The target is the molybdopterin synthase sulfur carrier subunit from Gammaproteobacteria.

Target sequence: MIKVVFFARVREQLGMDELALQAEFADVSSLRTHLAKRNDNWARVFADHNLLVAVNHEMASSATALTSGDEVAFFPPVTGG

Starting minibinder sequence: MTLAEQIVRVGREEGFPEVSVEFDPRRRRWVFRFRNRKGLRVIIYIAEDDFRLREKHPRFALAYVRYALQEVKKIAPEGELIIDFSPPQ

Modelled complex:
């Protein structure tokens, strides 16, 4: 099971705070692909290459490997100046 | 220790000795202001409901704040940057 948490603008765009997934994923990239298939709105959100991700409470990348029991969070990009 | 206090501590660890926090009831958001010795000022706005989710996941919330402060130091070594986690509406 993978637990996914959505923060800030991502949370609002998706209309969801958290999601538990029973499927297995090799890495964050495969998780993002799965999430993007949920509907057109999710596809638009996860198409943003600047979306930030954390795995098990450390900032991570799309290449980061995932294992059952992992927790994943998505954040909007830093937009400062 | 509250999440707000933990965010203040992260700011100090990242080289921002001056940190203030307040809640803005009109906009329903938390305001964190960080200032380092080089004169870089960072303001982080966090909407009230997003802050409550962060209180449920404090380690994710702190990791993001630390990352954001590290990134702004790379982008703007001086001046002022605003990071707005508020929803667009």
């Amino acid at each position: 099971m993978i637990k996914v948490v959505f923060f800030a603008r991502v949370r609002e765009q998706l209309g969801m705070d958290e999601l538990a997934l029973q499927a297995e994923f090799a890495d964050v990239s495969s998780l993002r692909t799965h999430l993007a298939k949920r509907n057109d709105n999710w596809a638009r959100v996860f198409a943003d290459h600047n979306l930030l991700v954390a795995v098990n409470h450390e900032m991570a990348s799309s290449a980061t490997a995932l294992t059952s029991g992992d927790e994943v969070a998505f954040f909007p990009p830093v937009t400062g100046g | 220790m509250t999440l707000a206090e933990q965010i203040v501590r992260v700011g100090r660890e990242e080289g921002f000795p001056e940190v203030s926090v307040e809640f803005d009831p009109r906009r329903r958001r938390w305001v964190f202001r960080f200032r380092n010795r080089k004169g870089l000022r960072v303001i982080i706005y966090i909407a009230e409901d997003d802050f409550r989710l962060r209180e449920k996941h404090p380690r994710f919330a702190l990791a993001y704040v630390r990352y954001a402060l590290q990134e702004v130091k790379k982008i703007a070594p001086e001046g002022e940057l605003i990071i707005d986690f508020s929803p667009p509406q």

All structures and binding effects described here are computed, not measured.

## Design 1

The starting sequence is the first incumbent, the design to beat. Its Phe60 rests against target Phe7, Ala54, His57, Glu71, Val72 and Ala73. Would tyrosine in place of Phe60 make a stronger or weaker candidate?

Much weaker, by prediction. The tyrosine hydrogen-bonds to the target's Glu71 backbone and trades Val72 for Phe75. Burying a hydroxyl in this largely nonpolar site probably costs more than the bond repays.

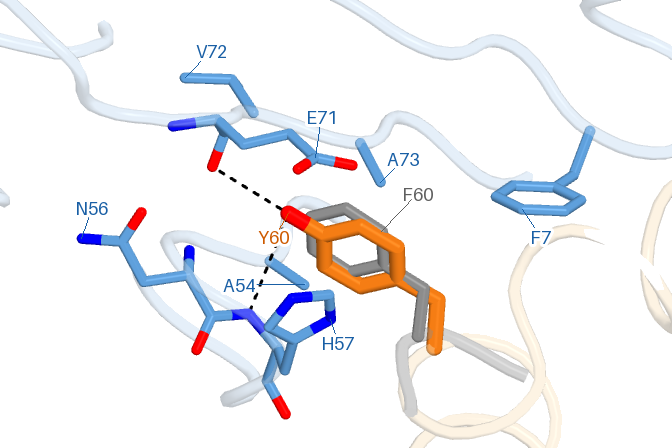
Tyrosine in place of Phe60, with the old side chain gray, the new one orange and target residues, including Phe7, Glu71 and Ala73, blue. Each close-up shows one of several predicted models, with close polar atoms joined by dashes; the description keeps to bonds found in a majority of the models.

## Design 2

Binder Ala63 only grazes target His57 and Met59. Does methionine in place of Ala63 damage binding?

It doesn't; predicted binding is stable, and the incumbent stays. Methionine reaches target Ala54, His57, Glu58, Met59 and Phe75, but binder Asp50 loses its salt bridge to target Arg11. Gains and losses may cancel.

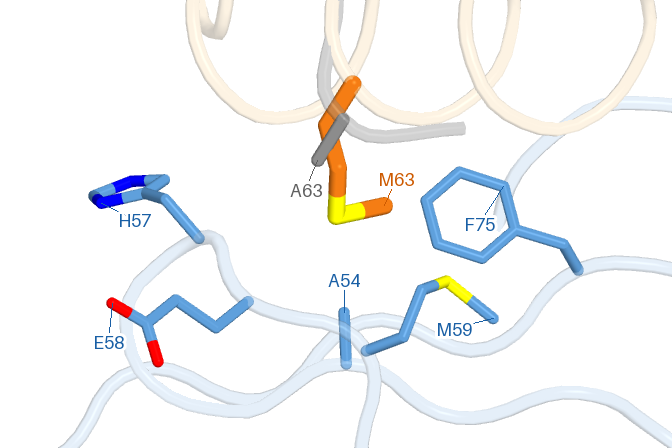
Methionine in place of Ala63, beside target His57, Met59 and Phe75.

## Design 3

Binder Asp50 engages target Ala8 and Arg11; binder His57 meets target Val5, Phe7 and Glu18; binder Tyr64 meets target Leu52, Phe75 and Pro76. What is the outcome of phenylalanine in place of both Asp50 and Tyr64, with tryptophan in place of His57?

A predicted reduction in binding. Hydrogen bonds to target Ala8, Glu18 and Pro76 disappear, as does position 50's salt bridge. These polar losses plausibly matter, though no single substitution can be blamed.

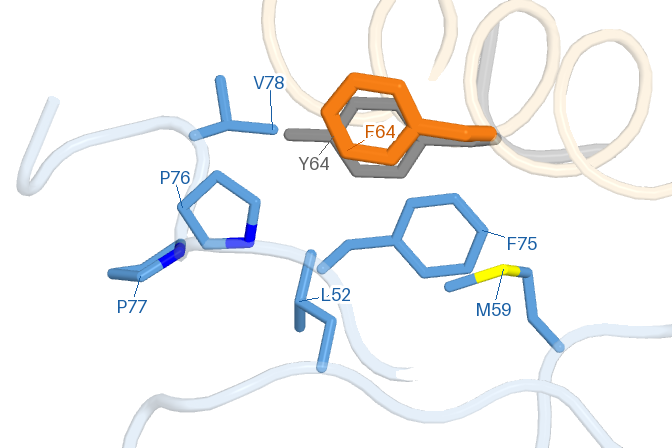
Phenylalanine in place of Tyr64, beside target Leu52, Phe75 and Pro76.

## Design 4

Binder Pro87, in a loop, lies against target Glu12. Is arginine in place of Pro87 a gain, a loss or neutral?

A predicted gain, and this becomes the incumbent. Arginine only skims Glu12, while binder Phe85 now meets target Ala8 and Pro76. Target Arg11 gains packing from binder Asp49 but loses its salt bridge with Asp50. Attraction to the acidic Glu12, or a backbone freed from proline, may help.

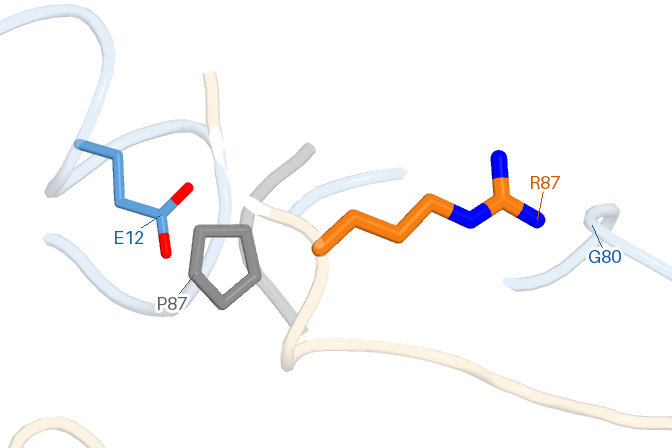
Arginine in place of Pro87, with target Glu12 and Gly80.

## Design 5

Binder Phe60 occupies the patch around target Phe7 and Ala73, Ile83 touches target Val78, and Arg87 skims target Glu12. With tryptophan in place of Phe60, arginine in place of Ile83 and leucine in place of Arg87, is binding predicted to drop?

Yes, steeply. No reliable bound arrangement emerges, so new contacts cannot be read. An oversized ring and a charge beside valine are possible causes.

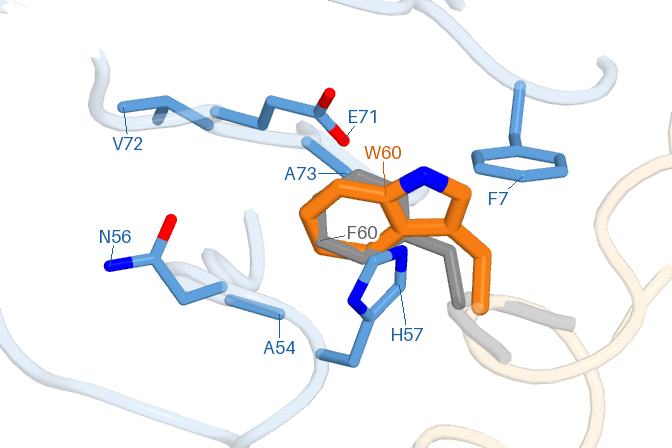
Tryptophan in place of Phe60, with target Phe7, Ala54 and Ala73.

## Design 6

Binder Ile46 sits in a strand without lasting target contact. Would leucine in place of Ile46 make a stronger or weaker candidate?

Weaker, the prediction suggests. Leucine makes no lasting contact either, so the interface offers no explanation. Isoleucine's greater preference for strands may support the binder's fold.

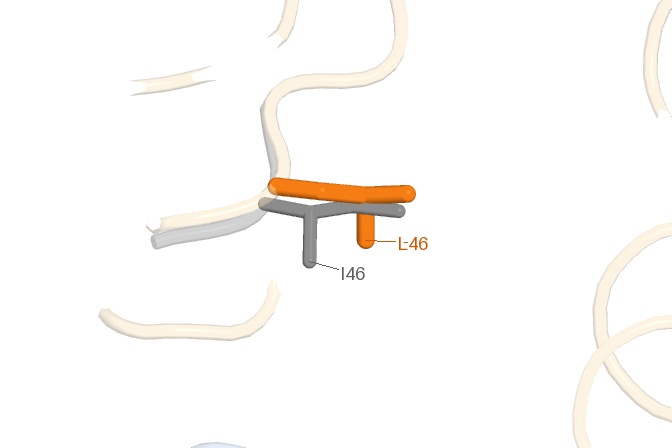
Leucine in place of Ile46, with no target residue near enough to draw.

## Design 7

Binder Arg54 touches target Phe7, Tyr67 covers target Leu52, Met59 and Val78, and Ala68 also meets that valine. Does proline in place of Arg54, with glutamate in place of both Tyr67 and Ala68, damage binding?

It does; predicted binding suffers badly. Pro54 still touches Phe7, but Glu67 keeps only Met59 and Glu68 hardly reaches the target. Carboxylates probably suit this hydrophobic patch poorly, and proline may distort its helix.

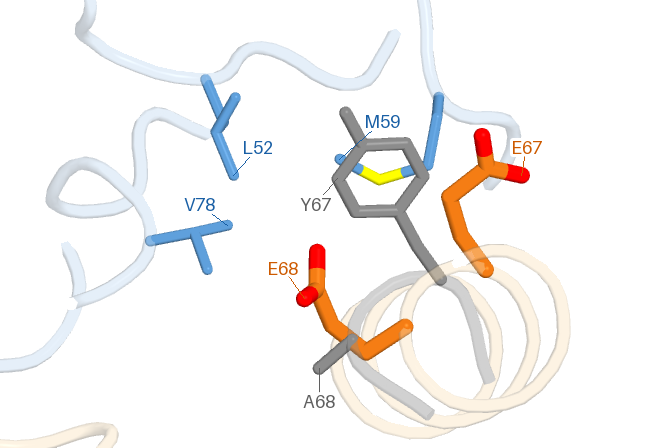
Glutamate in place of Tyr67 and Ala68, beside target Leu52, Met59 and Val78.

## Design 8

Binder Arg59 touches target His57; Tyr64 meets target Leu52, Phe75, Pro76 and Val78; Gln89 brushes target Arg9 and Gln13. What follows from lysine in place of Arg59, tryptophan in place of Tyr64 and arginine in place of Gln89?

No meaningful shift in predicted binding, so none is kept. Lysine retains His57, tryptophan keeps only Phe75, and arginine brushes Arg9. The tyrosine's hydrogen bond to the Pro76 backbone appears dispensable.

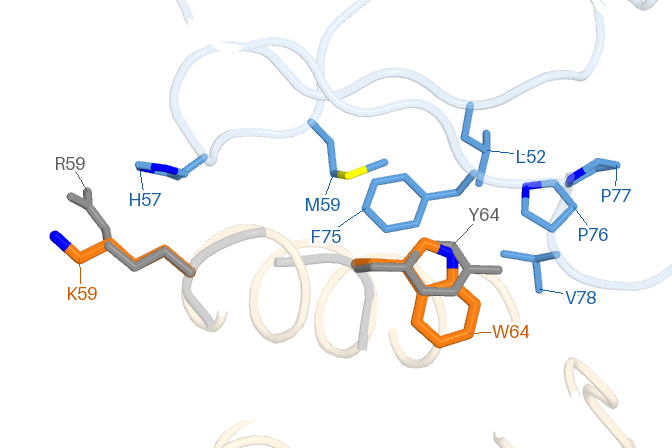
Tryptophan in place of Tyr64 and lysine in place of Arg59, with target His57, Phe75 and Pro76.

## Design 9

Binder Ala68 faces target Val78 from a helix. Does tryptophan in place of Ala68 count as gain, loss or neutral?

A predicted loss. The ring adds target Leu52, but binder Leu53 leaves target Val5 and binder Lys56 loses its salt bridge to target Glu18. Bulk here may shift the rest of the interface.

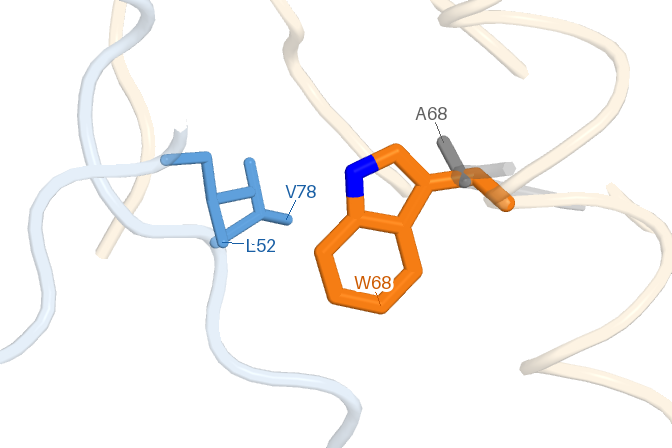
Tryptophan in place of Ala68, beside target Leu52 and Val78.

## Design 10

Binder Arg54 and Phe60 share target Phe7, with Phe60 also covering the patch around target Ala54; Gln89 brushes target Arg9 and Gln13. Assume phenylalanine in place of Arg54, isoleucine in place of Phe60 and threonine in place of Gln89. Is binding predicted to drop?

Yes, by a wide margin. Phe54 and Ile60 reach target Phe75, and Thr89 meets target Thr79, but Ile60 abandons target Ala54 and Val72. Losing the flat ring at 60 is a plausible cause, though not isolated here.

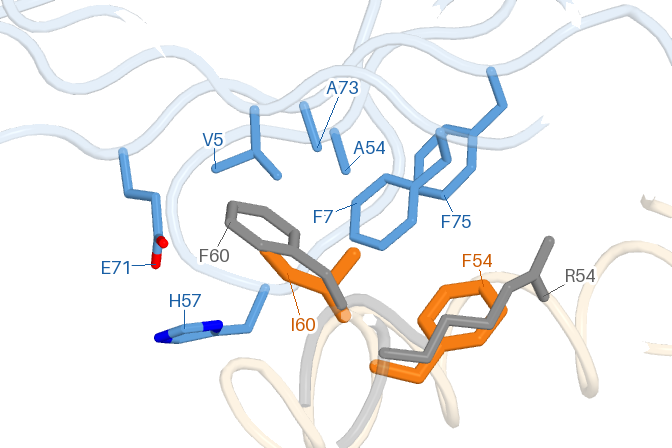
Isoleucine in place of Phe60 and phenylalanine in place of Arg54, with target Phe7, Ala54 and Phe75.

## Design 11

Binder Arg87 has only glancing contact with target Glu12. Would leucine in place of Arg87 be stronger or weaker?

Weaker, as modelled. Leucine settles against target Arg9 and Glu12, while binder Phe85 loses target Pro76. Since leucine also lacks proline's constraint, arginine's advantage more likely involves its charge.

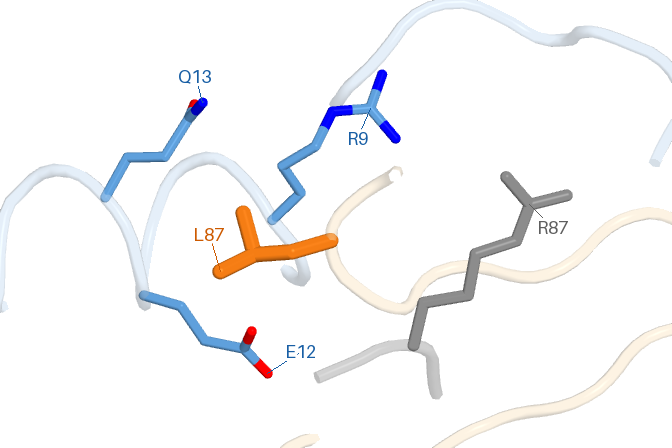
Leucine in place of Arg87, with the old binder laid onto the new pose, near target Arg9, Glu12 and Gln13.

## Design 12

Binder Asp50 hydrogen-bonds to the target's Ala8 backbone, Arg54 touches target Phe7, and Glu78 has no lasting contact. Is binding damaged by glutamate in place of Asp50, phenylalanine in place of Arg54 and proline in place of Glu78?

No; predicted binding holds level, and the incumbent remains. Glu50 keeps the hydrogen bond, adding target Phe7 and a salt bridge to target Arg11. Phe54 retains Phe7, and Pro78 stays off the interface. Packing lost by binder Asp49 and Leu53 may offset the additions.

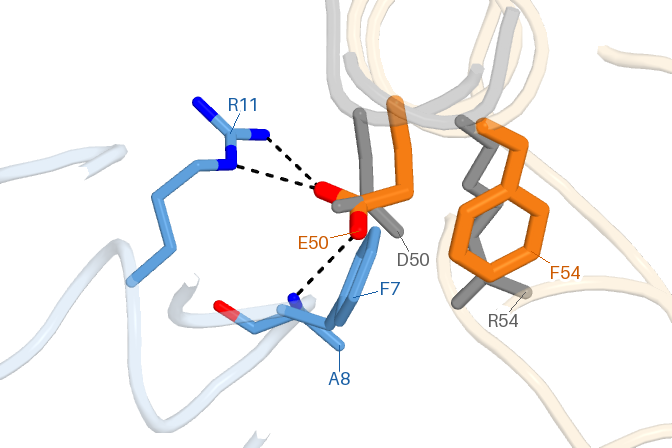
Glutamate in place of Asp50 and phenylalanine in place of Arg54, with target Phe7, Ala8 and Arg11.

## Design 13

Binder Asp50 holds target Ala8; Leu53 lies across target Val5, Phe7, Asp17 and Glu18; Arg59 touches target His57. What results from glutamate in place of both Asp50 and Arg59, with histidine in place of Leu53?

A predicted improvement, and all three join the incumbent. Glu50 forms a salt bridge with target Arg11. His53 hydrogen-bonds to the target's Phe6 backbone and meets its Phe7, Arg11 and Asp17, while Glu59 keeps target His57. Better polar pairing may be responsible, but the credit belongs to the set.

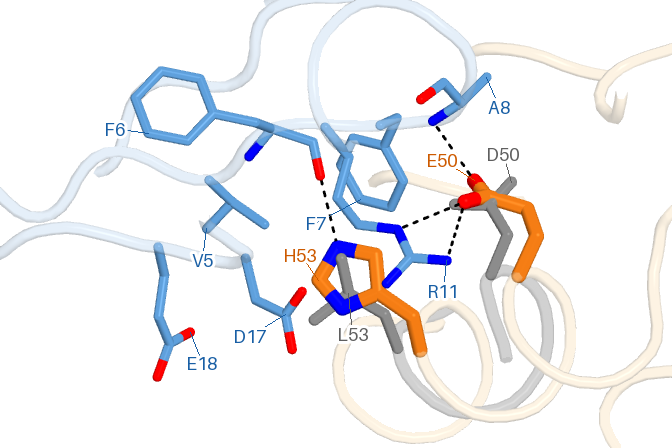
Histidine in place of Leu53 and glutamate in place of Asp50, with target Phe6, Ala8, Arg11 and Asp17.

## Design 14

Binder Glu59 leans on target His57. Is aspartate in place of Glu59 a gain, a loss or neutral?

Neutral, by prediction, so glutamate stays. The shorter acid still reaches that histidine, as arginine and lysine do, suggesting a tolerant position.

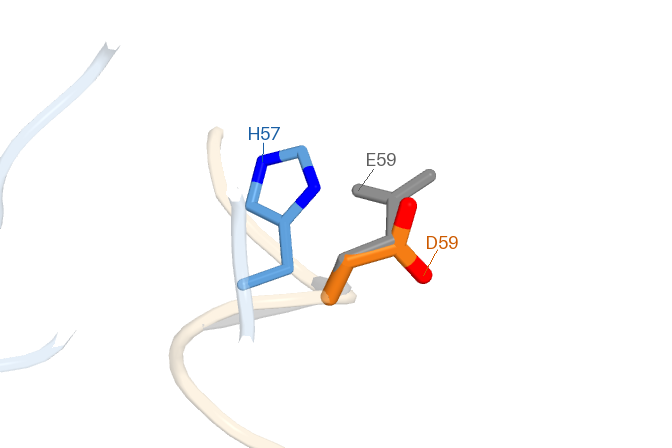
Aspartate in place of Glu59, beside target His57.

## Design 15

In this incumbent, Arg87 has no persistent target contact. With lysine in place of Arg87, is binding predicted to drop?

No, it is predicted to stay level, and arginine is retained. Lysine also lacks persistent contact, consistent with a positive charge acting at a distance.

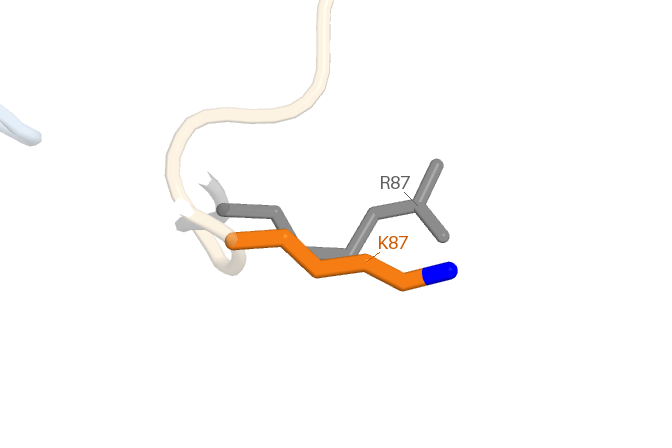
Lysine in place of Arg87, with no target residue near enough to draw.

## Design 16

Binder Tyr67 covers target Leu52, Met59 and Val78, Ser86 grazes target Glu12, and Pro88 touches target Arg9. Would proline in place of Tyr67, lysine in place of Ser86 and tryptophan in place of Pro88 make a stronger or weaker candidate?

Far weaker, by prediction, with no dependable placement on the target. Proline removes an aromatic surface and may break the helix, although the other substitutions could contribute.

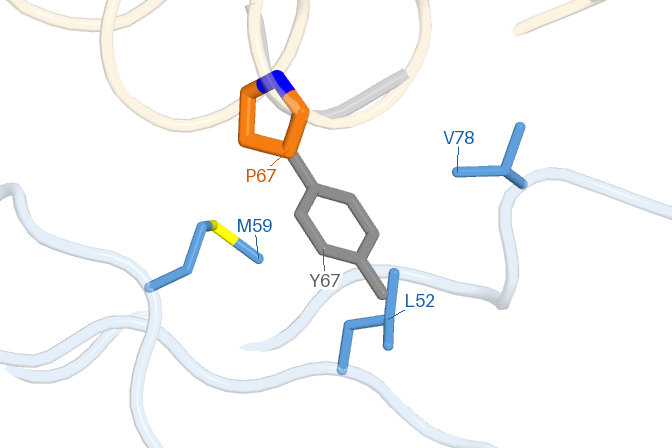
Proline in place of Tyr67, with the variant laid onto the earlier design's pose, near target Leu52, Met59 and Val78.

## Design 17

Binder Phe85, in a strand, now only grazes target Ala8. Does histidine in place of Phe85 damage binding?

It doesn't; predicted binding improves, and histidine is kept. It nestles against target Ala8 and Pro76, while binder Glu50 gains target Phe7 and binder Tyr64 loses its hydrogen bond to Pro76. The smaller, more polar ring may fit better between these target loops.

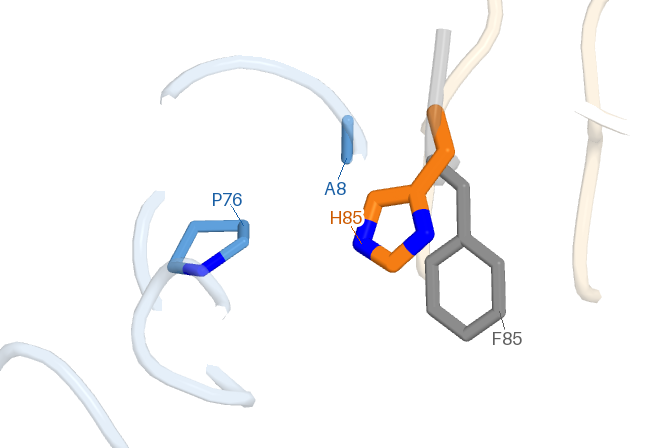
Histidine in place of Phe85, beside target Ala8 and Pro76.

## What the predictions favor

Design 17 is the best overall, predicted to bind far better than the start and with a confidently modelled interface. It carries forward Glu50, His53, Glu59, His85 and Arg87.

Final sequence: MTLAEQIVRVGREEGFPEVSVEFDPRRRRWVFRFRNRKGLRVIIYIAEDEFRHREKHPEFALAYVRYALQEVKKIAPEGELIIDHSRPQ

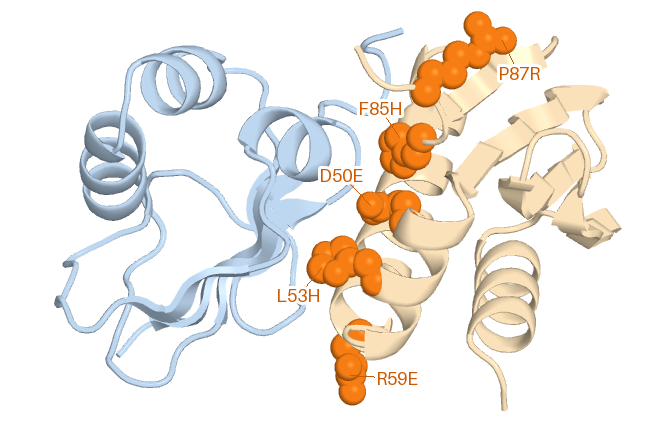
The final complex, with the target pale blue, the binder pale orange and side chains differing from the start as orange spheres.

The predictions favor a hydrophobic core with polar contacts alongside. Binder Phe60 covers the patch around target Phe7, Ala54 and Ala73, and an aromatic residue at 64 meets target Phe75. Binder Tyr67, the small Ala68 and Ile83 gather around target Val78.

Beside that core, they favor acids at binder positions 49 and 50 for target Arg11, and histidines at 53 and 57 to hydrogen-bond with the target's Phe6 backbone and Glu18, though these preferences are not isolated. Single substitutions support histidine at 85, a positive charge at 87 and isoleucine at 46.

They disfavor tyrosine at binder position 60 and bulk at 68. Combined substitutions also caution against other replacements for Phe60, charges facing target Val78, and proline in the contacting helices. Extra contacts alone do not ensure better predicted binding.